The starting design is a nanobody that lays its CDR3 loop along a YebC/PmpR family DNA-binding transcriptional regulator from Streptococcus pneumoniae, with its framework resting alongside.

Target: TRPPANVRAAFGKNGGNMGASGSVSYLFDNKGVIVFGGEDADAVFEQLLEADVDVDDVEAQEGTITVYTAPTDLHKAIVALRESGIEEFQVTELEMIPQSEVELSGEALETFEKLYSVLEDDEDVQKIYTNVDGF

Starting nanobody: EVQLVESGGGTVQPGGSLRLSCEVSGTDFSRTDNGWDRQAPGKQRELVATITSGGITDYADSVKGRFAISRDKDKNTVYLEMNNLKPEDTAVYYCDVLRPFPLGGIAAQSWGQGTQVTVSS

Predicted structure:
Amino acid sequence: TRPPANVRAAFGKNGGNMGASGSVSYLFDNKGVIVFGGEDADAVFEQLLEADVDVDDVEAQEGTITVYTAPTDLHKAIVALRESGIEEFQVTELEMIPQSEVELSGEALETFEKLYSVLEDDEDVQKIYTNVDGF
Amino acid sequence: EVQLVESGGGTVQPGGSLRLSCEVSGTDFSRTDNGWDRQAPGKQRELVATITSGGITDYADSVKGRFAISRDKDKNTVYLEMNNLKPEDTAVYYCDVLRPFPLGGIAAQSWGQGTQVTVSS
Repeated sequence: TRPPANVRAAFGKNGGNMGASGSVSYLFDNKGVIVFGGEDADAVFEQLLEADVDVDDVEAQEGTITVYTAPTDLHKAIVALRESGIEEFQVTELEMIPQSEVELSGEALETFEKLYSVLEDDEDVQKIYTNVDGF
Repeated sequence: EVQLVESGGGTVQPGGSLRLSCEVSGTDFSRTDNGWDRQAPGKQRELVATITSGGITDYADSVKGRFAISRDKDKNTVYLEMNNLKPEDTAVYYCDVLRPFPLGGIAAQSWGQGTQVTVSS
């Protein structure tokens, strides 16, 4: 079984230095994300609270509602929304939401782009999350 | 390349117990966040348990008090102890790993092929 040597080698060859640091949670919040058609975010928020869903936020934009939940409450939220009459969902996923976004430029951006490309080409990677703006 | 090998699934009667294992290779296990997801036929995938690299755990309400996630860093293995199993726990269970890459704030997610758990009366 191959270790992630291709990612580490890309870092080394391109002047990158993989830190040995921390968990994902210092850069991202894991959330349940649900997207469906609707206009009234406040009504949706209230319905989910009544269903004892841990709702982080509900947004409405251009006829679309986006719900953010605790990741372990995604399923409960979907059930509650279906019981309220919503049958079609555009998105029902767990996502890693960046706590903040950063802009990179110059050499740092070039190094980041090489890493991102290596991960995109890796068949064992199913999703990539980043806090770099524009990606 | 990262690999995830789940095992320990099977068929049990209600009230029974199972222990799922997931051996993680191809990455620095000490820095990964891990989890277990499940998907029953015709239903959405559900995140049931998580454990951070620092050992902090969280659970879906449906399994709290019955399931326990843990890690063995010496064996690069994530476990899910499932007790007092119910028919509604019937699903394919997937091991989930999240790997941080500090350069540029990247996280890469991988999951395994899954292992079947069936709870039948």

Structures here are computed, and so is every verdict on whether a mutation strengthens, weakens or maintains binding; nothing is measured. Numbering runs sequentially along each chain, without an antibody scheme.

In CDR3, the binder's A107 and Q109 make backbone hydrogen bonds to the target strand spanning Q126 to T130. Its F101 and I106 lie against the target's helical L115 and L119, while its L98 covers the target's V24, M96 and Y129. Farther off, framework L47 sits on the target's P71, T72 and L94. All mutations are in the binder, and this design is the current lead.

Problem: What do F101→R + L103→W, both in CDR3, do to predicted binding?

Solution: The candidate scores far below the current lead. F101 lies on the target's L115 and L119, and L103 on its T111; after mutation, no reliable pose emerges. A charge among leucines is plausibly costly, though tryptophan's bulk could also matter.

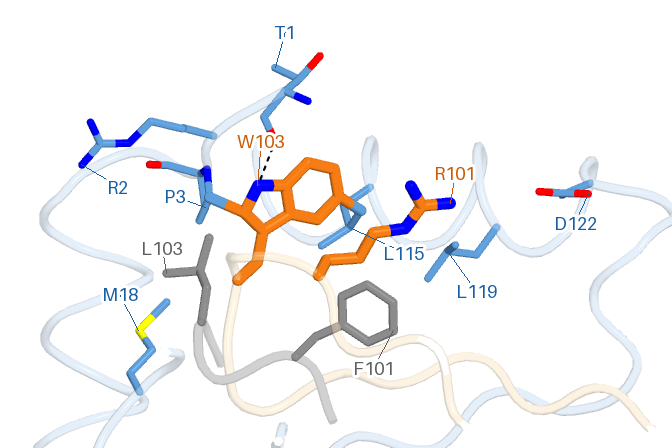
F101→R + L103→W near the target's M18, L115 and L119, with old side chains gray, new ones orange and target residues blue. These views use one predicted model apiece and draw its polar contacts as dashes; only those that persist from model to model count as bonds in the text.

Problem: How does S53→R + R99→E + F101→Y fare, spanning CDR2 and CDR3?

Solution: It scores far below the lead, and its placement is uncertain. Binder S53 only grazes the target's S23, and R99 its V24 and V125. Tyrosine brings a hydroxyl to the leucine-facing position 101, but the charge changes could equally be responsible.

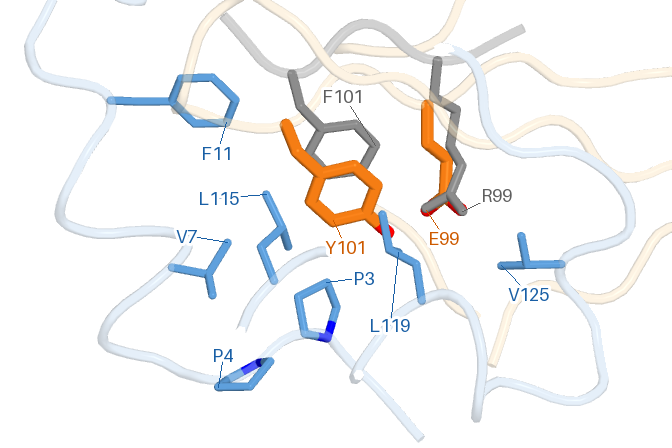
F101→Y + R99→E near the target's L115, L119 and V125.

Problem: What follows from L103→Y + I106→R in CDR3?

Solution: Again the candidate scores far below the lead, with no dependable pose. Binder I106 nestles among the target's F112, L115 and L119, which offer arginine's charge no partner. That seems a likelier difficulty than tyrosine beside the target's T111.

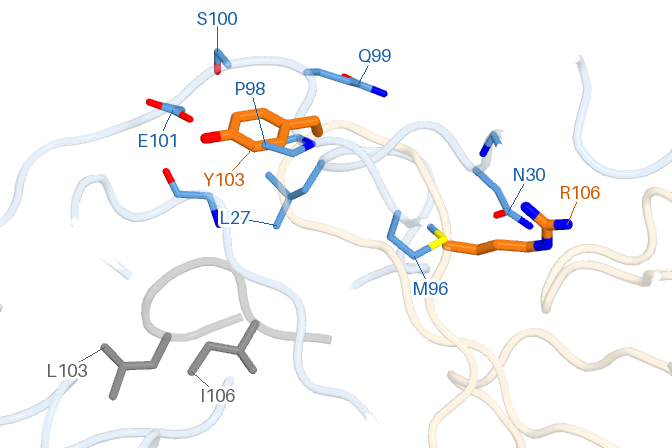
I106→R + L103→Y laid onto the earlier design's pose, with the target's N30, M96 and N131.

Problem: Is there room for L98→F + S110→V, at opposite ends of CDR3?

Solution: The pair scores far below the lead and cannot be placed with confidence. A rigid ring may crowd the space L98 fills against the target's V24, M96 and Y129. Valine also lacks the hydroxyl with which S110 bonds to the backbone of target D124.

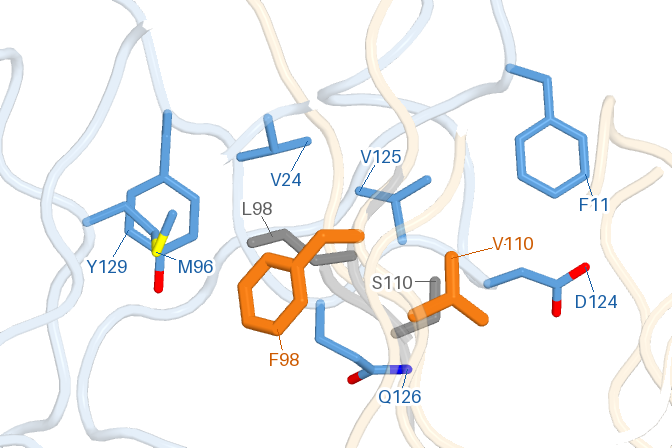
L98→F + S110→V near the target's V24, M96, D124 and Y129.

Problem: What about Y59→F + L103→Y, in CDR2 and CDR3?

Solution: This candidate scores about level with the lead, which stays. Either ring at 59 just brushes the target's T72. Y103 keeps the contact with target T111 and adds L115, while binder P100 reaches target S23. Tyrosine is tolerated here, which points to I106→R as the trouble in the earlier pair.

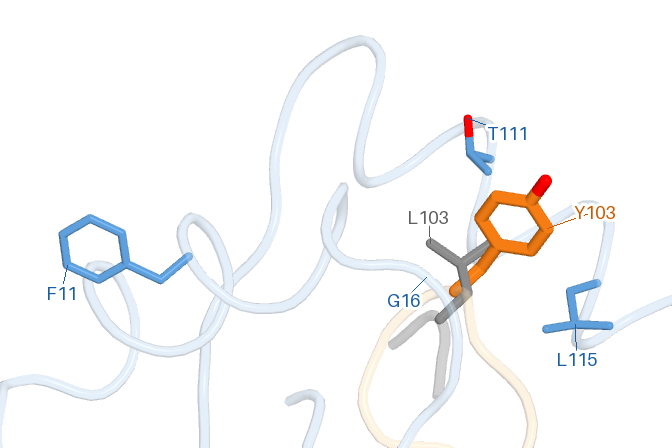
L103→Y near the target's T111 and L115.

Problem: Where does Y59→L + L103→D + A107→M, across the same loops, land?

Solution: It scores above the current lead and replaces it, so all three mutations carry forward. Binder M107 keeps alanine's backbone bond to target Y129; its packing moves from V24, F28 and Y129 to V24, S25 and F28. A flexible, nonpolar chain may fill this surface better. D103 gives up target T111, L59 still skims T72, and framework K43 meets target H75. No single mutation can be credited, but packing at 103 looks dispensable.

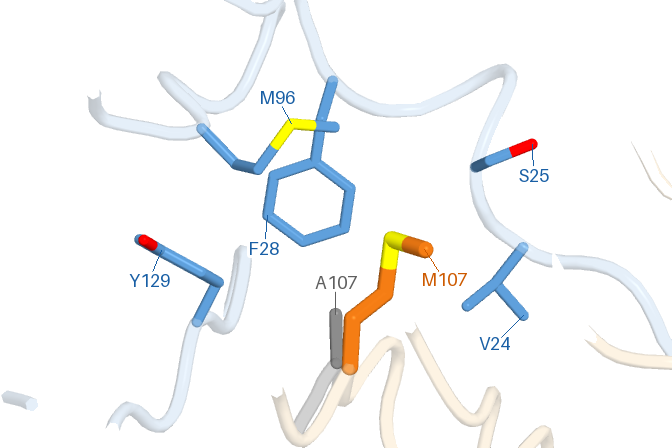
A107→M near the target's V24, S25, F28 and Y129.

Problem: What comes of R31→Y + R99→M + G104→Y, in CDR1 and CDR3?

Solution: The candidate scores roughly even with the lead and is set aside. Previously unengaged, position 31 now covers the target's M18, G19 and A20. M99 trades faint contacts for target M18, and Y104 exchanges a backbone bond to target T130 for packing on T111 and L115. Binder F101 moves from target L115 to F11, so gains and losses may cancel.

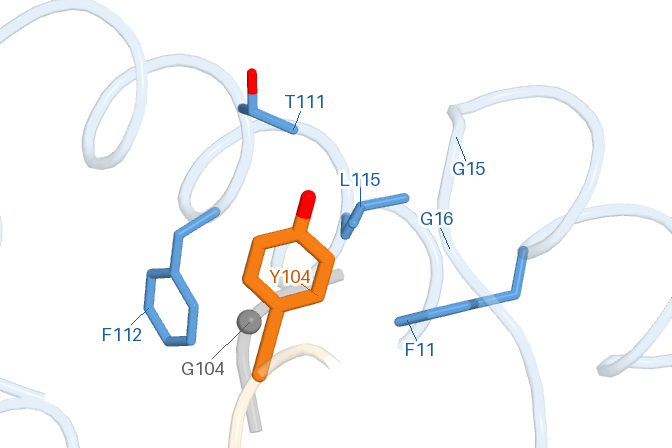
G104→Y near the target's F11, T111 and L115.

Problem: How does R31→T + I56→N + M107→K, one in each CDR, compare?

Solution: It scores below the lead. Positions 31 and 56 make no lasting contact before or after. K107 retains the backbone bond and lies on the target's F28 and Y129, but leaves V24 and S25. The pose shifts, and binder A108 loses target L119. Lysine's charged tip probably suits this largely nonpolar surface less than methionine does.

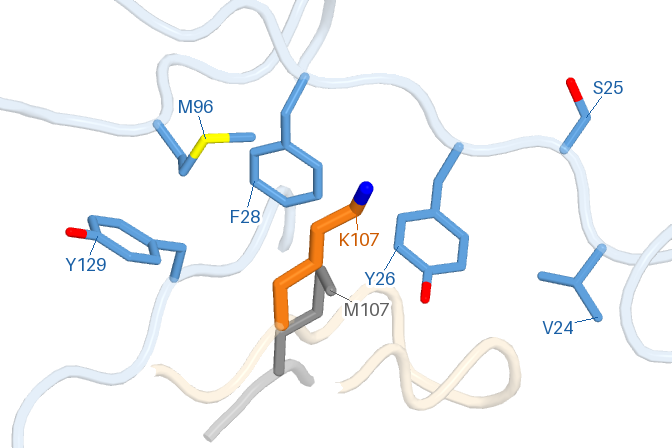
M107→K near the target's V24, S25, F28 and Y129.

Problem: What happens with P100→L + F101→Y + M107→S, all in CDR3?

Solution: No convincing pose is found, and the candidate scores far below the lead. Leucine removes the proline that stiffens the loop against the target's S23 and V24, tyrosine adds polarity beside L115 and L119, and serine is too short to reproduce methionine's packing. Any of these might contribute.

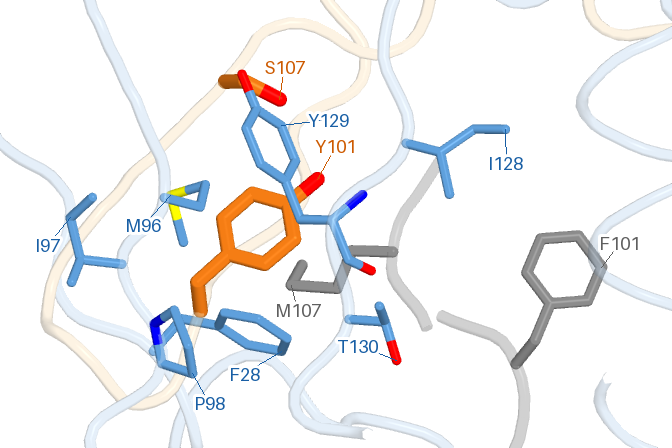
F101→Y + M107→S laid onto the earlier design's pose, with the target's F28, M96 and Y129.

Problem: How does CDR3 take F101→D + I106→L?

Solution: This pair scores far below the lead, its binding mode unresolved. Both original residues press on the target's L115 and L119. Aspartate replaces a broad nonpolar ring with a short charge, the more obvious mismatch, although leucine's different branching could also hurt.

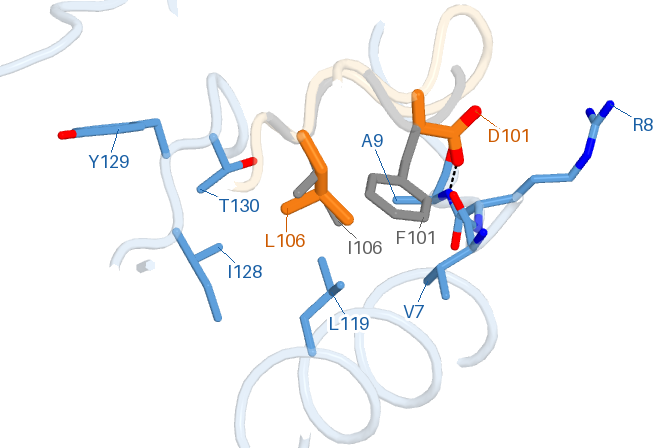
I106→L + F101→D near the target's V7, L119 and I128.

Problem: What is the effect of I56→L + Q109→D, in CDR2 and CDR3?

Solution: The candidate scores far below the lead. Position 56 stays clear of the target. D109 preserves the backbone bonds to the target's Q126 and K127, but loses glutamine's hydrogen bond and packing with Y129. Aspartate is probably too short to reach, and it forms no compensating salt bridge with K127.

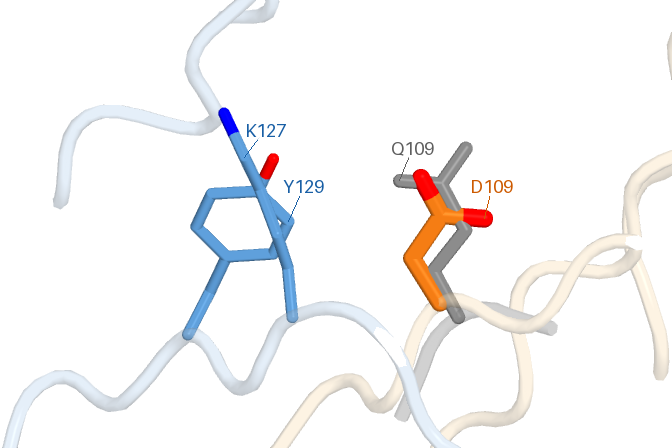
Q109→D near the target's K127 and Y129.

Problem: What do the CDR3 mutations I106→R + A108→E produce?

Solution: They score far below the lead, leaving no trustworthy pose. Binder I106 contacts the target's F112, L115 and L119, and A108 its L119 and V125. Burying charges there would mean stripping away their water with little in return, a likely explanation.

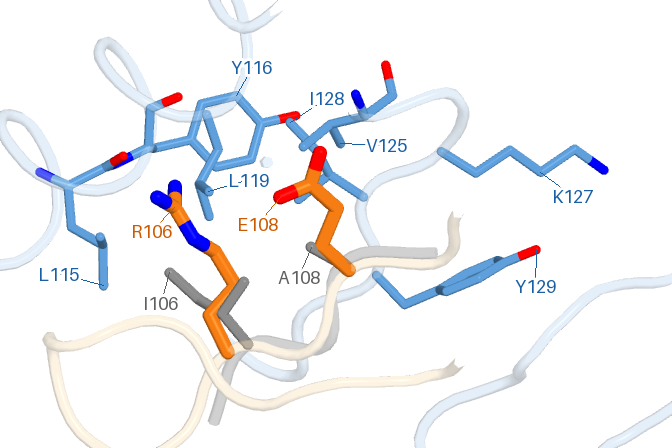
I106→R + A108→E laid onto the earlier design's pose, with the target's L115, L119 and V125.

Problem: Where does S53→T + G105→A, in CDR2 and CDR3, leave the design?

Solution: It scores much the same as the lead, which is retained. T53 turns glancing contacts into packing on the target's S23 and V24. A105 keeps the backbone bond to target N131 and adds one to T130. However, the pose shifts, binder M107 loses target V24, and A108 loses L119. The added methyl groups seem to redistribute contact without net benefit.

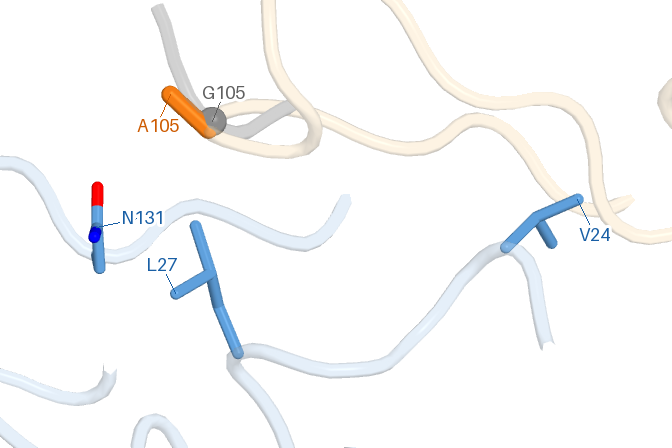
G105→A near the target's V24, L27 and N131.

Problem: How does I56→V + Q109→R, in the same loops, fare?

Solution: The candidate scores above the current lead and takes over, carrying both mutations. V56, like isoleucine, has no stable contact. R109 keeps the backbone bonds to the target's Q126 and K127 and the hydrogen bond to Y129, though the packing on Y129 goes. The pose shifts: framework E46 takes over target H75 from K43, L47 gains target T72 and L94, and A108 loses target L119. Arginine's reach may allow better framework seating, but its effect is not separated from valine's.

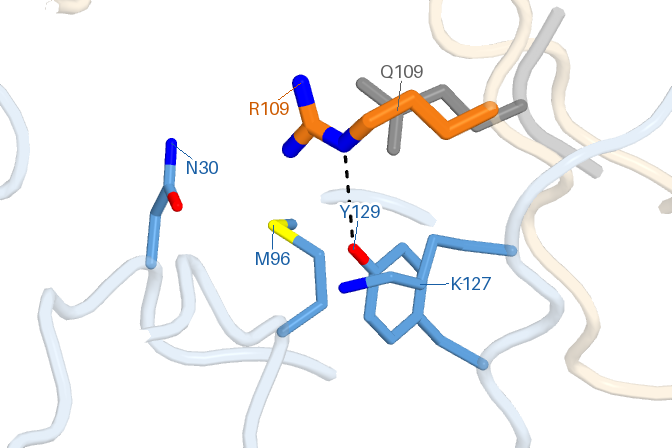
Q109→R near the target's N30, M96, K127 and Y129.

Problem: What results from T32→N + R109→L, in CDR1 and CDR3?

Solution: It scores far below the lead. Position 32 remains out of steady contact. The binder adopts a different pose, with L109 on the target's L119 and the bonds to Q126, K127 and Y129 gone. Like the aspartate result, this suggests position 109 needs a long, polar side chain.

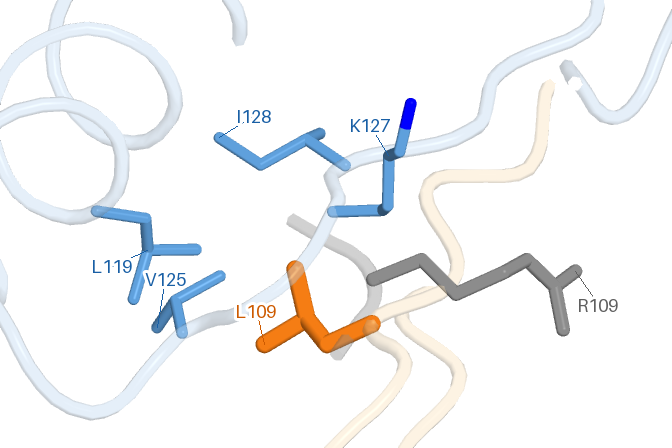
R109→L with the old binder laid onto the new pose, near the target's L119, V125 and K127.

Problem: What do D58→Y + P102→L + I106→P do to CDR2 and CDR3?

Solution: Together they score far below the lead, and the pose becomes uncertain. Binder D58 hydrogen-bonds to the target's T72, while P102 hardly reaches T1. Proline at 106 could both distort the loop and underfill the space against target F112, L115 and L119, though the causes cannot be separated.

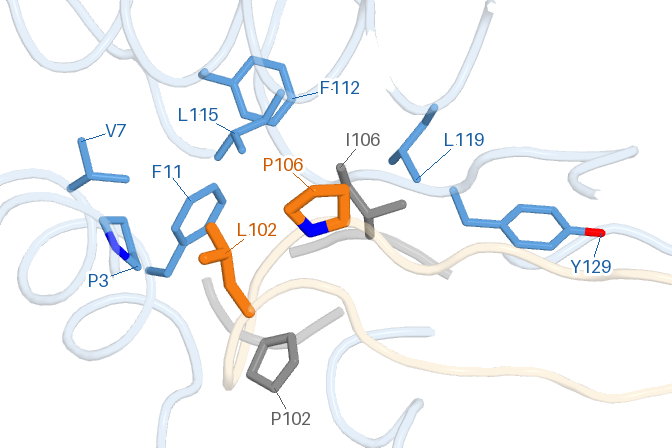
I106→P + P102→L near the target's F112, L115 and L119.

Problem: How does L59→P + S110→A, in CDR2 and CDR3, compare?

Solution: This candidate scores far below the lead. P59 loses a slight contact with the target's T72, and neighbouring D58 loses its hydrogen bond there. A110 cannot bond to the backbone of target D124 as serine does. New bonds from binder D33 and S53 to target S21 apparently fail to compensate.

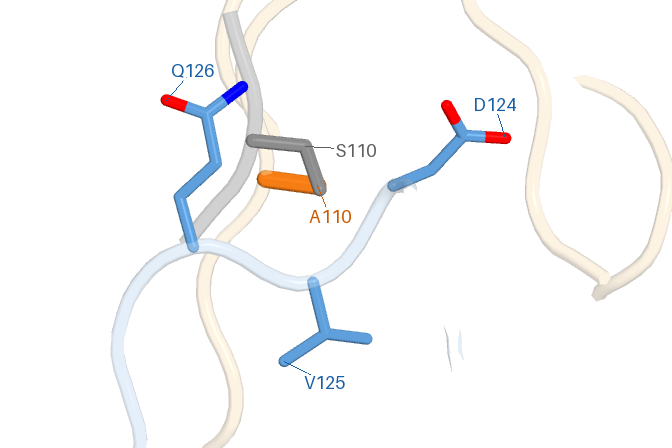
S110→A near the target's D124, V125 and Q126.

Problem: What is the outcome of D58→Y + I106→F + A108→V, again in CDR2 and CDR3?

Solution: It scores far below the lead, without a credible pose. Positions 106 and 108 stay nonpolar but grow, perhaps overfilling their places against the target's helix and V125. Replacing the aspartate that bonds to target T72 is another possible cause.

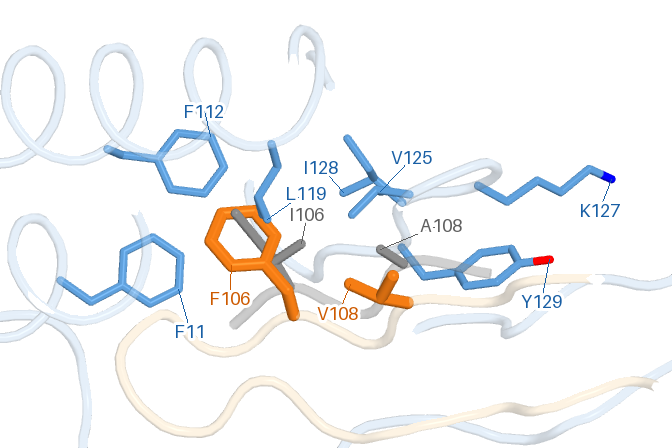
I106→F + A108→V near the target's F112, L119 and V125.

The best design overall carries I56→V + Y59→L + L103→D + A107→M + Q109→R. It scores far above the start in predicted binding, with moderate confidence in the modelled interface.

Final nanobody: EVQLVESGGGTVQPGGSLRLSCEVSGTDFSRTDNGWDRQAPGKQRELVATITSGGVTDLADSVKGRFAISRDKDKNTVYLEMNNLKPEDTAVYYCDVLRPFPDGGIMARSWGQGTQVTVSS

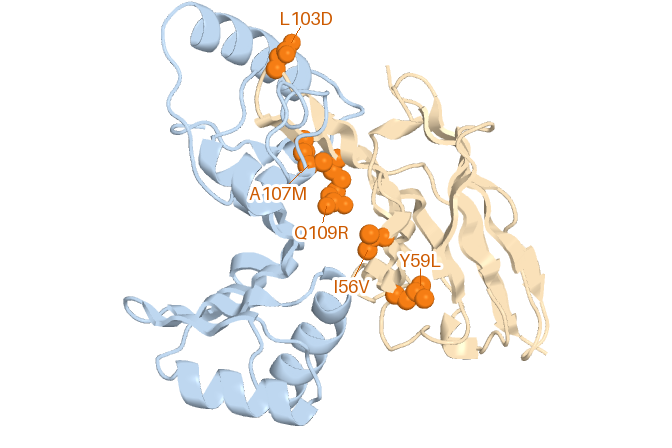
The final complex, with the target pale blue, the binder pale orange and side chains that differ from the start as orange spheres.

What does this target want? The predictions favor a CDR3 that pairs its backbone with the target's strand and covers the nonpolar surfaces on either side. Binder F101 and I106 serve the helix bearing L115 and L119, a small A108 fits against V125, and L98 covers M96 and Y129. Every candidate altering these positions scores far lower, although always with accompanying mutations.

The predictions also favor a flexible, nonpolar methionine at binder position 107, against the target's V24, S25 and F28, and a long hydrogen-bond donor at 109, such as arginine, reaching Y129. They support keeping binder S110 and D58 for their bonds to target D124 and T72. Position 103 tolerates varied chemistry, and extra contacts from 31 or 53 bring no evident gain. The changes to avoid are charges on the nonpolar patches, added bulk at 98, 106 or 108, and side chains at 109 or 110 that cannot maintain their hydrogen bonds.